# Shaping a minibinder against a bacterial YbhB/YbcL protein

One phenylalanine stands out at our site on this bacterial YbhB/YbcL family Raf kinase inhibitor-like protein. It sits on a strand, surrounded by loops that offer prolines, a methionine and several charges. Facing it is a 65-residue minibinder. Every structure here is computed, and every change in binding is a prediction with no measurement behind it.

The target: MKLESDAFSANGTIPSKYTCDRQDFSPPLKWDAPPTGTQSLALIVDDPDAPMGTFVHWVLYDLPTEITNLPEAVPNDATLASGGTQGKNDFGKLGYGGPCPPSGTHRYFFKLYALDRYLELASGATKEQLEAAMNGHILAAAELIGRYSRQR

The starting binder: RSIMDVDLESLKKLSEDQLREFFEFYGEVLERRIEKDGVPPEGFDDRNKKILELLFQVADLLAQM

Here is the predicted structure of the unmutated complex.
Amino acid sequence: MKLESDAFSANGTIPSKYTCDRQDFSPPLKWDAPPTGTQSLALIVDDPDAPMGTFVHWVLYDLPTEITNLPEAVPNDATLASGGTQGKNDFGKLGYGGPCPPSGTHRYFFKLYALDRYLELASGATKEQLEAAMNGHILAAAELIGRYSRQR
Amino acid sequence: RSIMDVDLESLKKLSEDQLREFFEFYGEVLERRIEKDGVPPEGFDDRNKKILELLFQVADLLAQM
């Protein structure tokens, strides 16, 4: 299983369009077929380079297996029209919040998980709650790393 | 959740540059929240309250340097 974006290459720069320097909406994502037996997908986006701990930018779960991509600018709603439920990021909001490192270059890890079940978590689950629910149910994982530093 | 485990003793171990980076990062987090949504009538959640507390402590430490 491989996770990609049409907006940036692996280890490449996330365009400012998807960050606090511009429109701050989600980048497009796409992936290939998850393993046989996959019942749902989950996505976590986080920044391990944040001061004093990892900062969570996006929590998304219970994506249907028929979904093989996300468009840019996914609305910050509790649920997606295509299926899927959004959790709480470390800004304290549902859905995506973009890179905003005040200095230096930070790495943003887009992590996709193929799961053997629907989790049926309510909207607003934290990364920690999602990880606890996924424990023992992960069939595959994929990772895409983007980088960002503030523009003047 | 490592930010919830941060205390004043942890902050005192940071260099001036590390304290400034912390202040800039988490200051921006709260500022963006306030600019987009205002201060919630019920107040911030526990995480954002913790961040605000830490920002005051960092500002105080920086003022002593």

That phenylalanine is the target's Phe55. The binder lays its second helix across it, while neighbouring segments reach the target's Met52, Lys88 and Asp90. Each mutant is built from the current lead and compared with it, beginning with the starting design.

## 1. Phenylalanine 25 to tyrosine

We change phenylalanine 25 to tyrosine. The binder's Phe25, on the second helix, rests against the target's Ala50, Pro51, Phe55, Pro102 and His106.

The mutant ranks worse. Tyrosine keeps the same neighbours, so its added hydroxyl may be short of room or of a hydrogen-bond partner. The binder's Lys36 also loses its salt bridge to the target's Asp24.

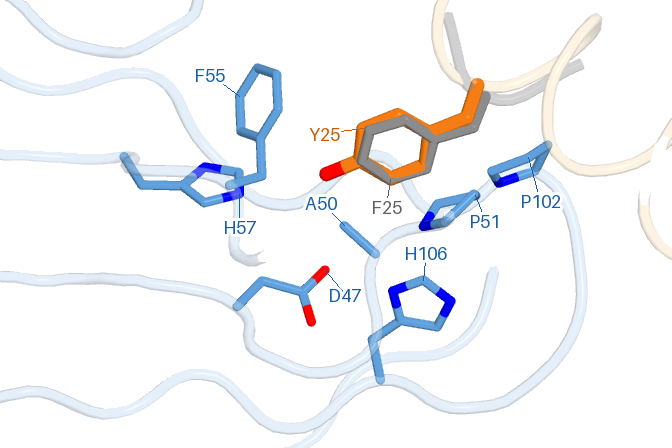
Phenylalanine 25 to tyrosine near the target's Pro51, Phe55 and His106, with the old side chain gray, the new one orange and target residues blue. In every panel, a dashed line is a polar contact in that particular model; the description keeps to bonds found in a majority of the models.

## 2. Phenylalanine 25 to tryptophan

In the same largely nonpolar hollow, we change phenylalanine 25 to tryptophan.

Predicted binding is greatly reduced, and the model cannot place the binder reliably. Taken with tyrosine, this suggests little space for anything larger than phenylalanine.

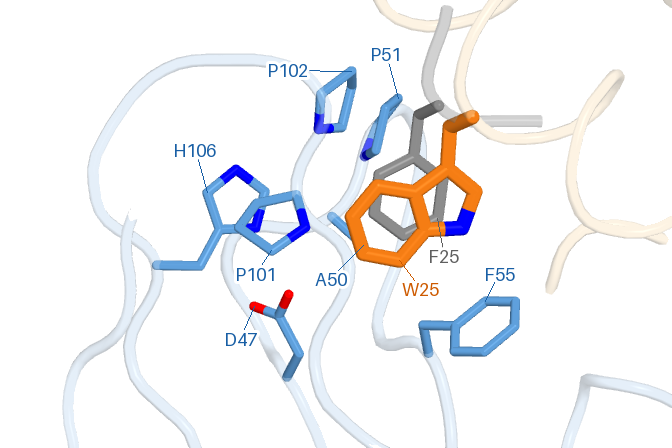
Phenylalanine 25 to tryptophan, with the target's Pro51, Phe55, Pro102 and His106.

## 3. Glutamate 24 to phenylalanine

One position back, the binder's Glu24 leans on the target's Pro102. We substitute glutamate 24 to phenylalanine.

The modelled interface deteriorates. The ring still meets Pro102 but finds no further partner, so it probably trades a useful charge for exposed greasy surface.

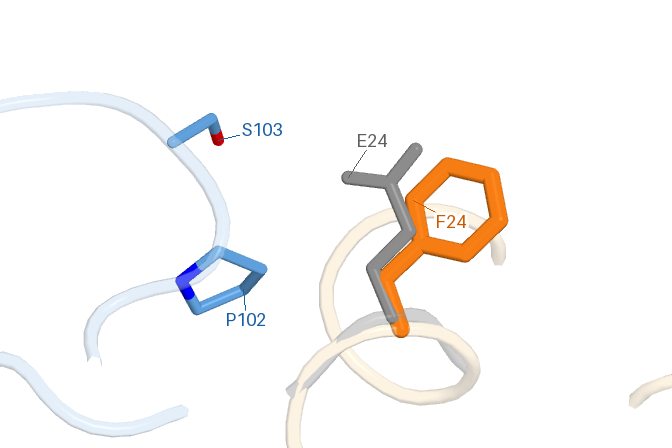
Glutamate 24 to phenylalanine beside the target's Pro102 and Ser103.

## 4. Glutamate 21 to glycine

Next comes glutamate 21 to glycine, where the second helix lies against the target's Pro51.

This is expected to hurt. Glycine only grazes Pro51, and the binder's Arg32 slips off the target's Phe91. Removing the side chain likely costs both packing and helix stability.

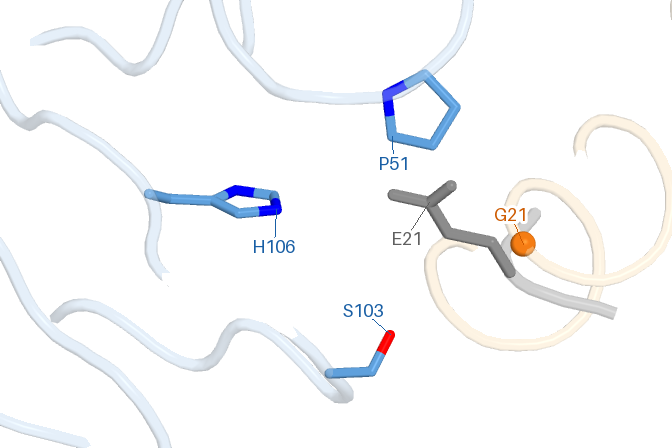
Glutamate 21 to glycine, with the target's Pro51, Ser103 and His106.

## 5. Tyrosine 26 to asparagine

Now we try tyrosine 26 to asparagine. The binder's Tyr26 touches the target's Pro51 and Phe55 and hydrogen-bonds to the Pro51 backbone.

The mutant ranks far worse, and no trustworthy arrangement of the complex emerges. A short polar side chain presumably cannot cover the surface that the ring does.

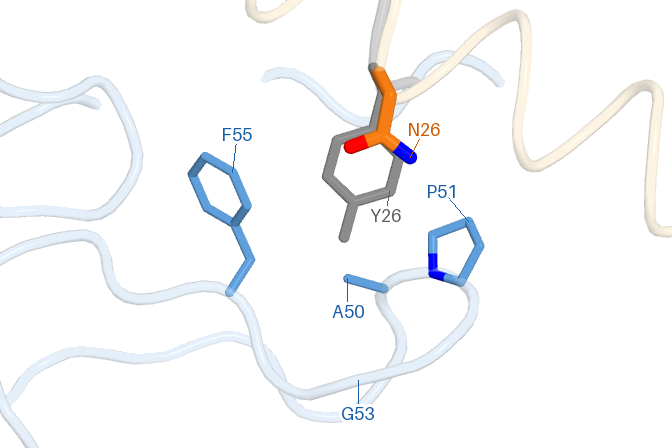
Tyrosine 26 to asparagine near the target's Pro51, Gly53 and Phe55.

## 6. Isoleucine 3 to leucine

In the binder's opening loop, Ile3 just brushes the target's Met52. We change isoleucine 3 to leucine.

Predicted binding is essentially unchanged, and we keep the starting design. Leucine makes no lasting contact, suggesting a peripheral position. The binder's Lys36 again loses the target's Asp24, so that loss alone probably does not explain the first mutant.

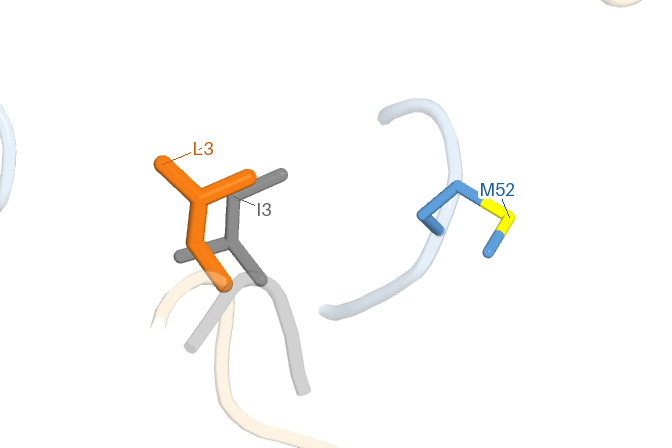
Isoleucine 3 to leucine beside the target's Met52.

## 7. Positions 10, 21, 25 and 36

This mutant combines serine 10 to aspartate, glutamate 21 to aspartate, phenylalanine 25 to histidine and lysine 36 to glutamate. In order, the old residues graze the target's Met52, touch Pro51, fill the hollow by Phe55 and pair with Asp24.

It ranks better and becomes the current lead. The binder's Asp10 packs against the target's Met52, Asp21 meets Pro102 and hydrogen-bonds to Ser103, and Glu36 pairs with Lys93. The binder's smaller His25 keeps Pro51, Phe55 and Pro102. Its Glu24 gains a salt bridge to the target's Arg152, while its Tyr26 lets go of Pro51. The new polar pairings may help, but no substitution can claim the credit alone.

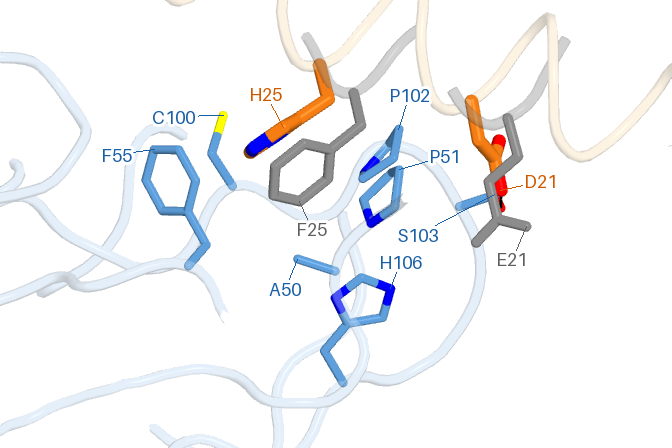
Phenylalanine 25 to histidine and glutamate 21 to aspartate, with the target's Pro51, Phe55, Pro102 and Ser103.

## 8. Glycine 43 to aspartate

We turn to glycine 43 to aspartate, at a binder loop position with no regular target contact.

The modelled interface improves greatly, and this is now the current lead. Asp43 also stays clear of the target. Elsewhere, the binder's Asp37 pairs with the target's Lys93, while its Asp10 leaves Met52 and its Arg33 loses a hydrogen bond to Gly92. The contacts hardly explain so large a gain; perhaps the loop becomes less flexible.

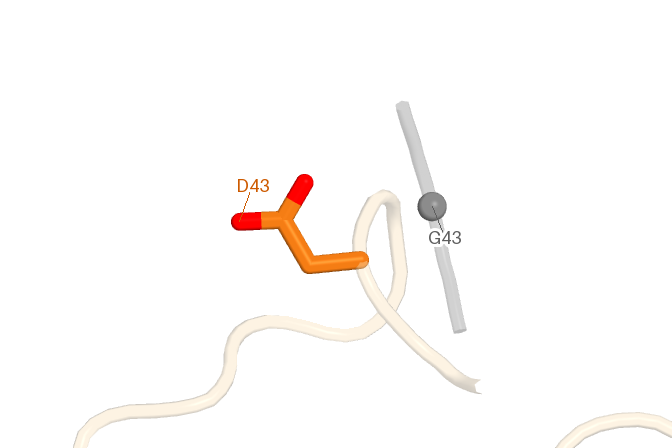
Glycine 43 to aspartate, with the old binder laid onto the new pose and no target residue near enough to draw.

## 9. Arginine 32 to glutamate

The binder's Arg32 forms a salt bridge with the target's Asp24. We reverse its charge, arginine 32 to glutamate.

Predicted binding is reduced. Glu32 pairs with the target's Lys93 instead, and the binder's Glu28 loses a salt bridge to the target's Arg150. Lys93 already has acidic partners, so another may be poor compensation for abandoning Asp24.

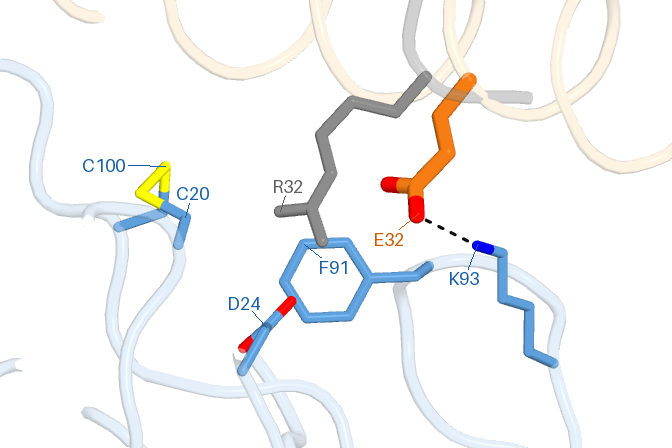
Arginine 32 to glutamate, with the target's Asp24, Phe91 and Lys93.

## 10. Positions 24, 28, 29 and 32

Along the second helix we make glutamate 24 to aspartate, glutamate 28 to arginine, valine 29 to alanine and arginine 32 to lysine. The originals contact, respectively, the target's Pro102, Arg150, the Phe55 and Phe91 pair, and Asp24.

The combination ranks far worse. The binder's Asp24, Ala29 and Lys32 retain those partners, but its Arg28 puts a positive charge near the target's Arg150. Repulsion there and thinner packing from alanine are plausible causes that this mutant cannot separate.

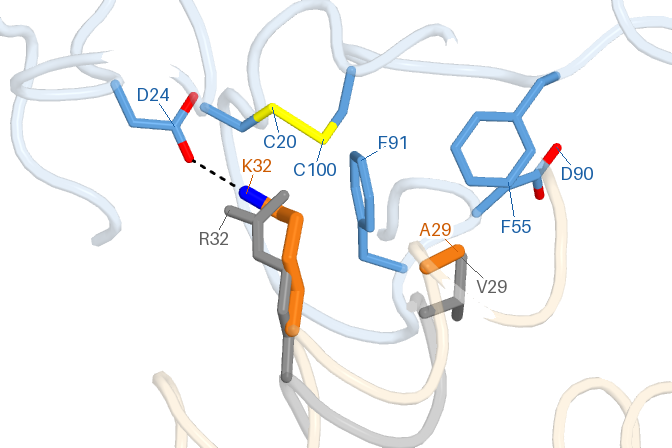
Arginine 32 to lysine and valine 29 to alanine, with the target's Asp24, Phe55 and Phe91.

## 11. Glutamate 35 to valine

We change glutamate 35 to valine, at a second-helix position that does not engage the target.

The mutant ranks about the same and is not carried forward. Valine is equally detached, which probably explains the tolerance, although the binder's Asp10 returns to the target's Met52.

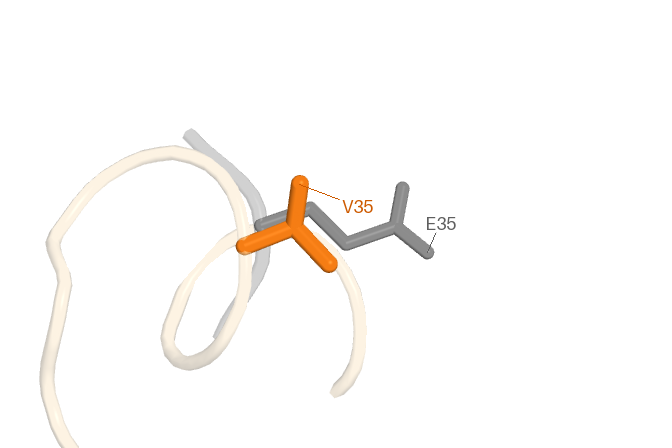
Glutamate 35 to valine, with no target residue close enough to show.

## 12. Arginine 33 to lysine

Here the substitution is arginine 33 to lysine. The binder's Arg33 lightly touches the target's Phe91, Gly92 and Lys93.

This is expected to hurt badly. Lysine hydrogen-bonds to the Gly92 backbone, while the binder's Asp37 stops packing against Lys93. Those changes scarcely account for the drop, but arginine's broad, flat tip may matter beyond its charge.

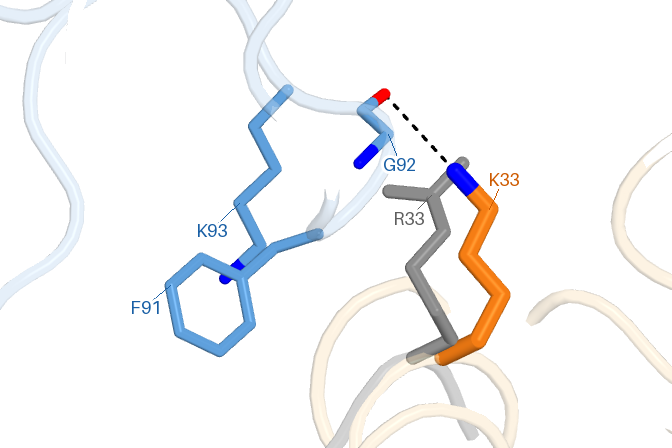
Arginine 33 to lysine beside the target's Phe91, Gly92 and Lys93.

## 13. Positions 17, 35 and 47

We combine aspartate 17 to glutamate, glutamate 35 to valine and arginine 47 to valine. Only Arg47, on the binder's third helix, engages the target, holding Asp90 by a salt bridge and a backbone hydrogen bond.

The modelled interface deteriorates sharply. The binder's Val47 merely rests on the target's Gly92, and the other new residues stay out of contact. Since valine 35 makes little difference alone, losing Asp90 is the likeliest cause, though position 17 is untested separately.

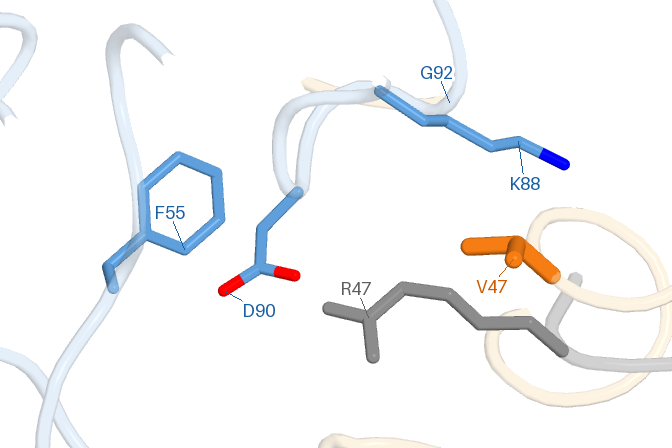
Arginine 47 to valine, with the target's Lys88, Asp90 and Gly92.

## 14. Glutamate 28 to threonine

The binder's Glu28 pairs with the target's Arg150. We change glutamate 28 to threonine.

Predicted binding is improved, and the mutant takes over as the current lead. Threonine gives up the salt bridge and only skims the target's Cys100, while the binder's Asp10 regains Met52. A compact neutral residue may let the helix settle better, and an exposed salt bridge can be worth little.

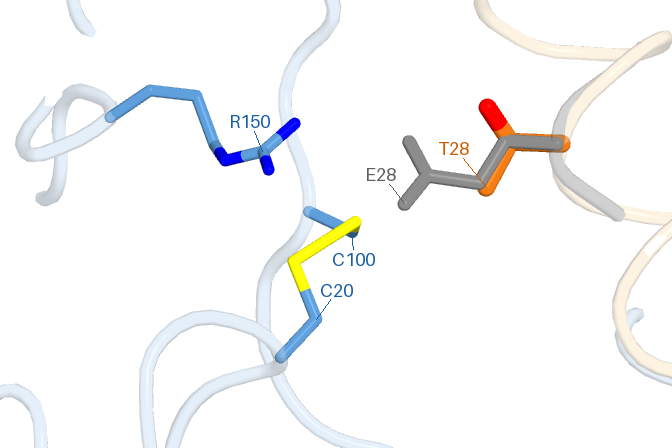
Glutamate 28 to threonine near the target's Cys20, Cys100 and Arg150.

## 15. Aspartate 21 to proline

Next is aspartate 21 to proline. The binder's Asp21 touches the target's Pro102 and hydrogen-bonds to Ser103.

The mutant ranks worse. Proline keeps Pro102 but loses the hydrogen bond, and the binder's Arg32 moves near the like-charged target Lys93. As with glycine, a residue that is poor for helices and lacks a polar group seems ill suited here.

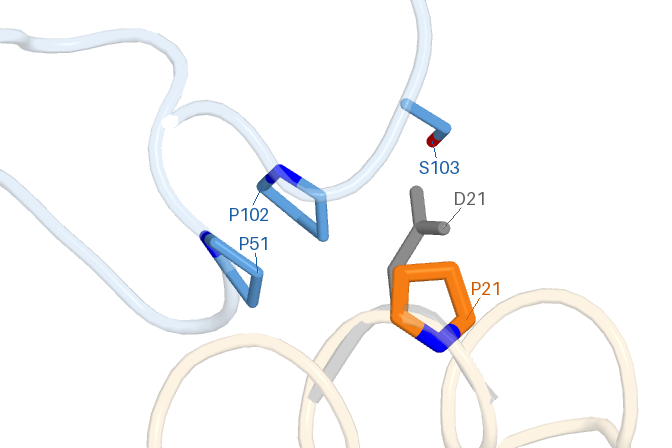
Aspartate 21 to proline, with the target's Pro51, Pro102 and Ser103.

## 16. Arginine 32 to serine

We revisit the binder's salt bridge to the target's Asp24 with arginine 32 to serine.

Predicted binding is reduced. Serine hydrogen-bonds to the target's Lys93, and the binder's Glu24 and Glu36 gain salt bridges to Arg150 and Lys93. Like glutamate, serine leaves the target's Asp24 behind, suggesting that this particular pairing matters.

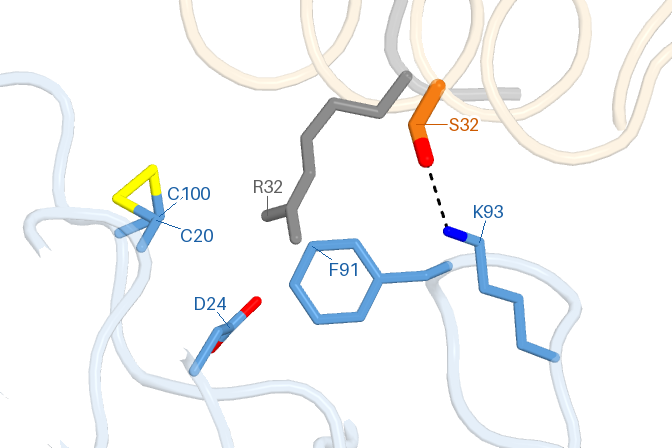
Arginine 32 to serine, with the target's Asp24, Lys93 and Cys100.

## 17. Positions 34, 48 and 64

This mutant carries isoleucine 34 to valine on the second helix, with asparagine 48 to glutamate and glutamine 64 to glutamate on the third. None of the originals holds a contact with the target.

The modelled interface improves, and all three are kept. The binder's Glu48 grazes the target's Gly92, and its Asp45 forms a salt bridge with Lys88. Added negative charge or a small shift in helix packing could contribute, but the individual effects are unknown.

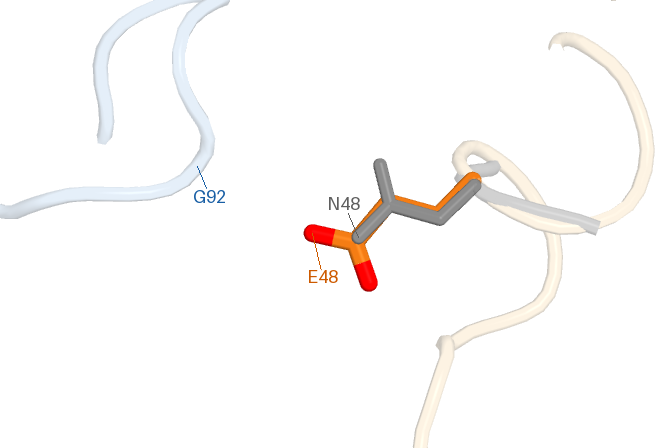
Asparagine 48 to glutamate beside the target's Gly92.

## What this target wants

The best design gathers the substitutions of mutants 7, 8, 14 and 17. It ranks far better than the start, with a confidently predicted interface.

Its sequence: RSIMDVDLEDLKKLSEDQLRDFFEHYGTVLERRVEEDGVPPEDFDDREKKILELLFQVADLLAEM

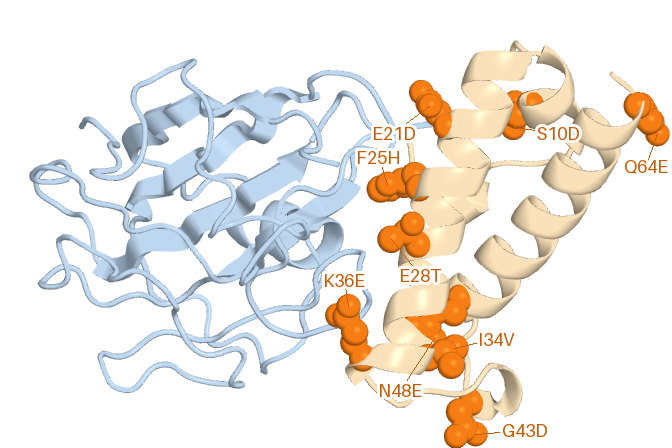
The whole final complex, with the target pale blue, the binder pale orange and side chains that differ from the start as orange spheres.

The predictions favor a close-fitting centre. The binder's Phe22, His25, Tyr26 and Val29 cover the target's Pro51, Phe55, Phe91 and Pro102. Position 25 suits a ring no larger than phenylalanine, and position 26 does far better with tyrosine than with asparagine. The binder's Val6, Asp10, Leu14 and Phe22 gather around the target's Met52.

Around that centre, they favor specific polar partners. The binder's Arg32 faces the target's Asp24, its Arg33 the Gly92 backbone, and its Arg47 Asp90. Acidic binder residues at 21, 24, 37 and 45 meet the target's Ser103, Arg152, Lys93 and Lys88, respectively. Threonine at binder position 28 and aspartate at 43 are expected to help despite little or no direct contact.

The models argue against larger rings at binder position 25, glycine or proline at 21, phenylalanine at 24 and replacing the arginines, even with lysine at 33. A positive charge facing the target's Arg150 is also suspect, though it appears only alongside other substitutions.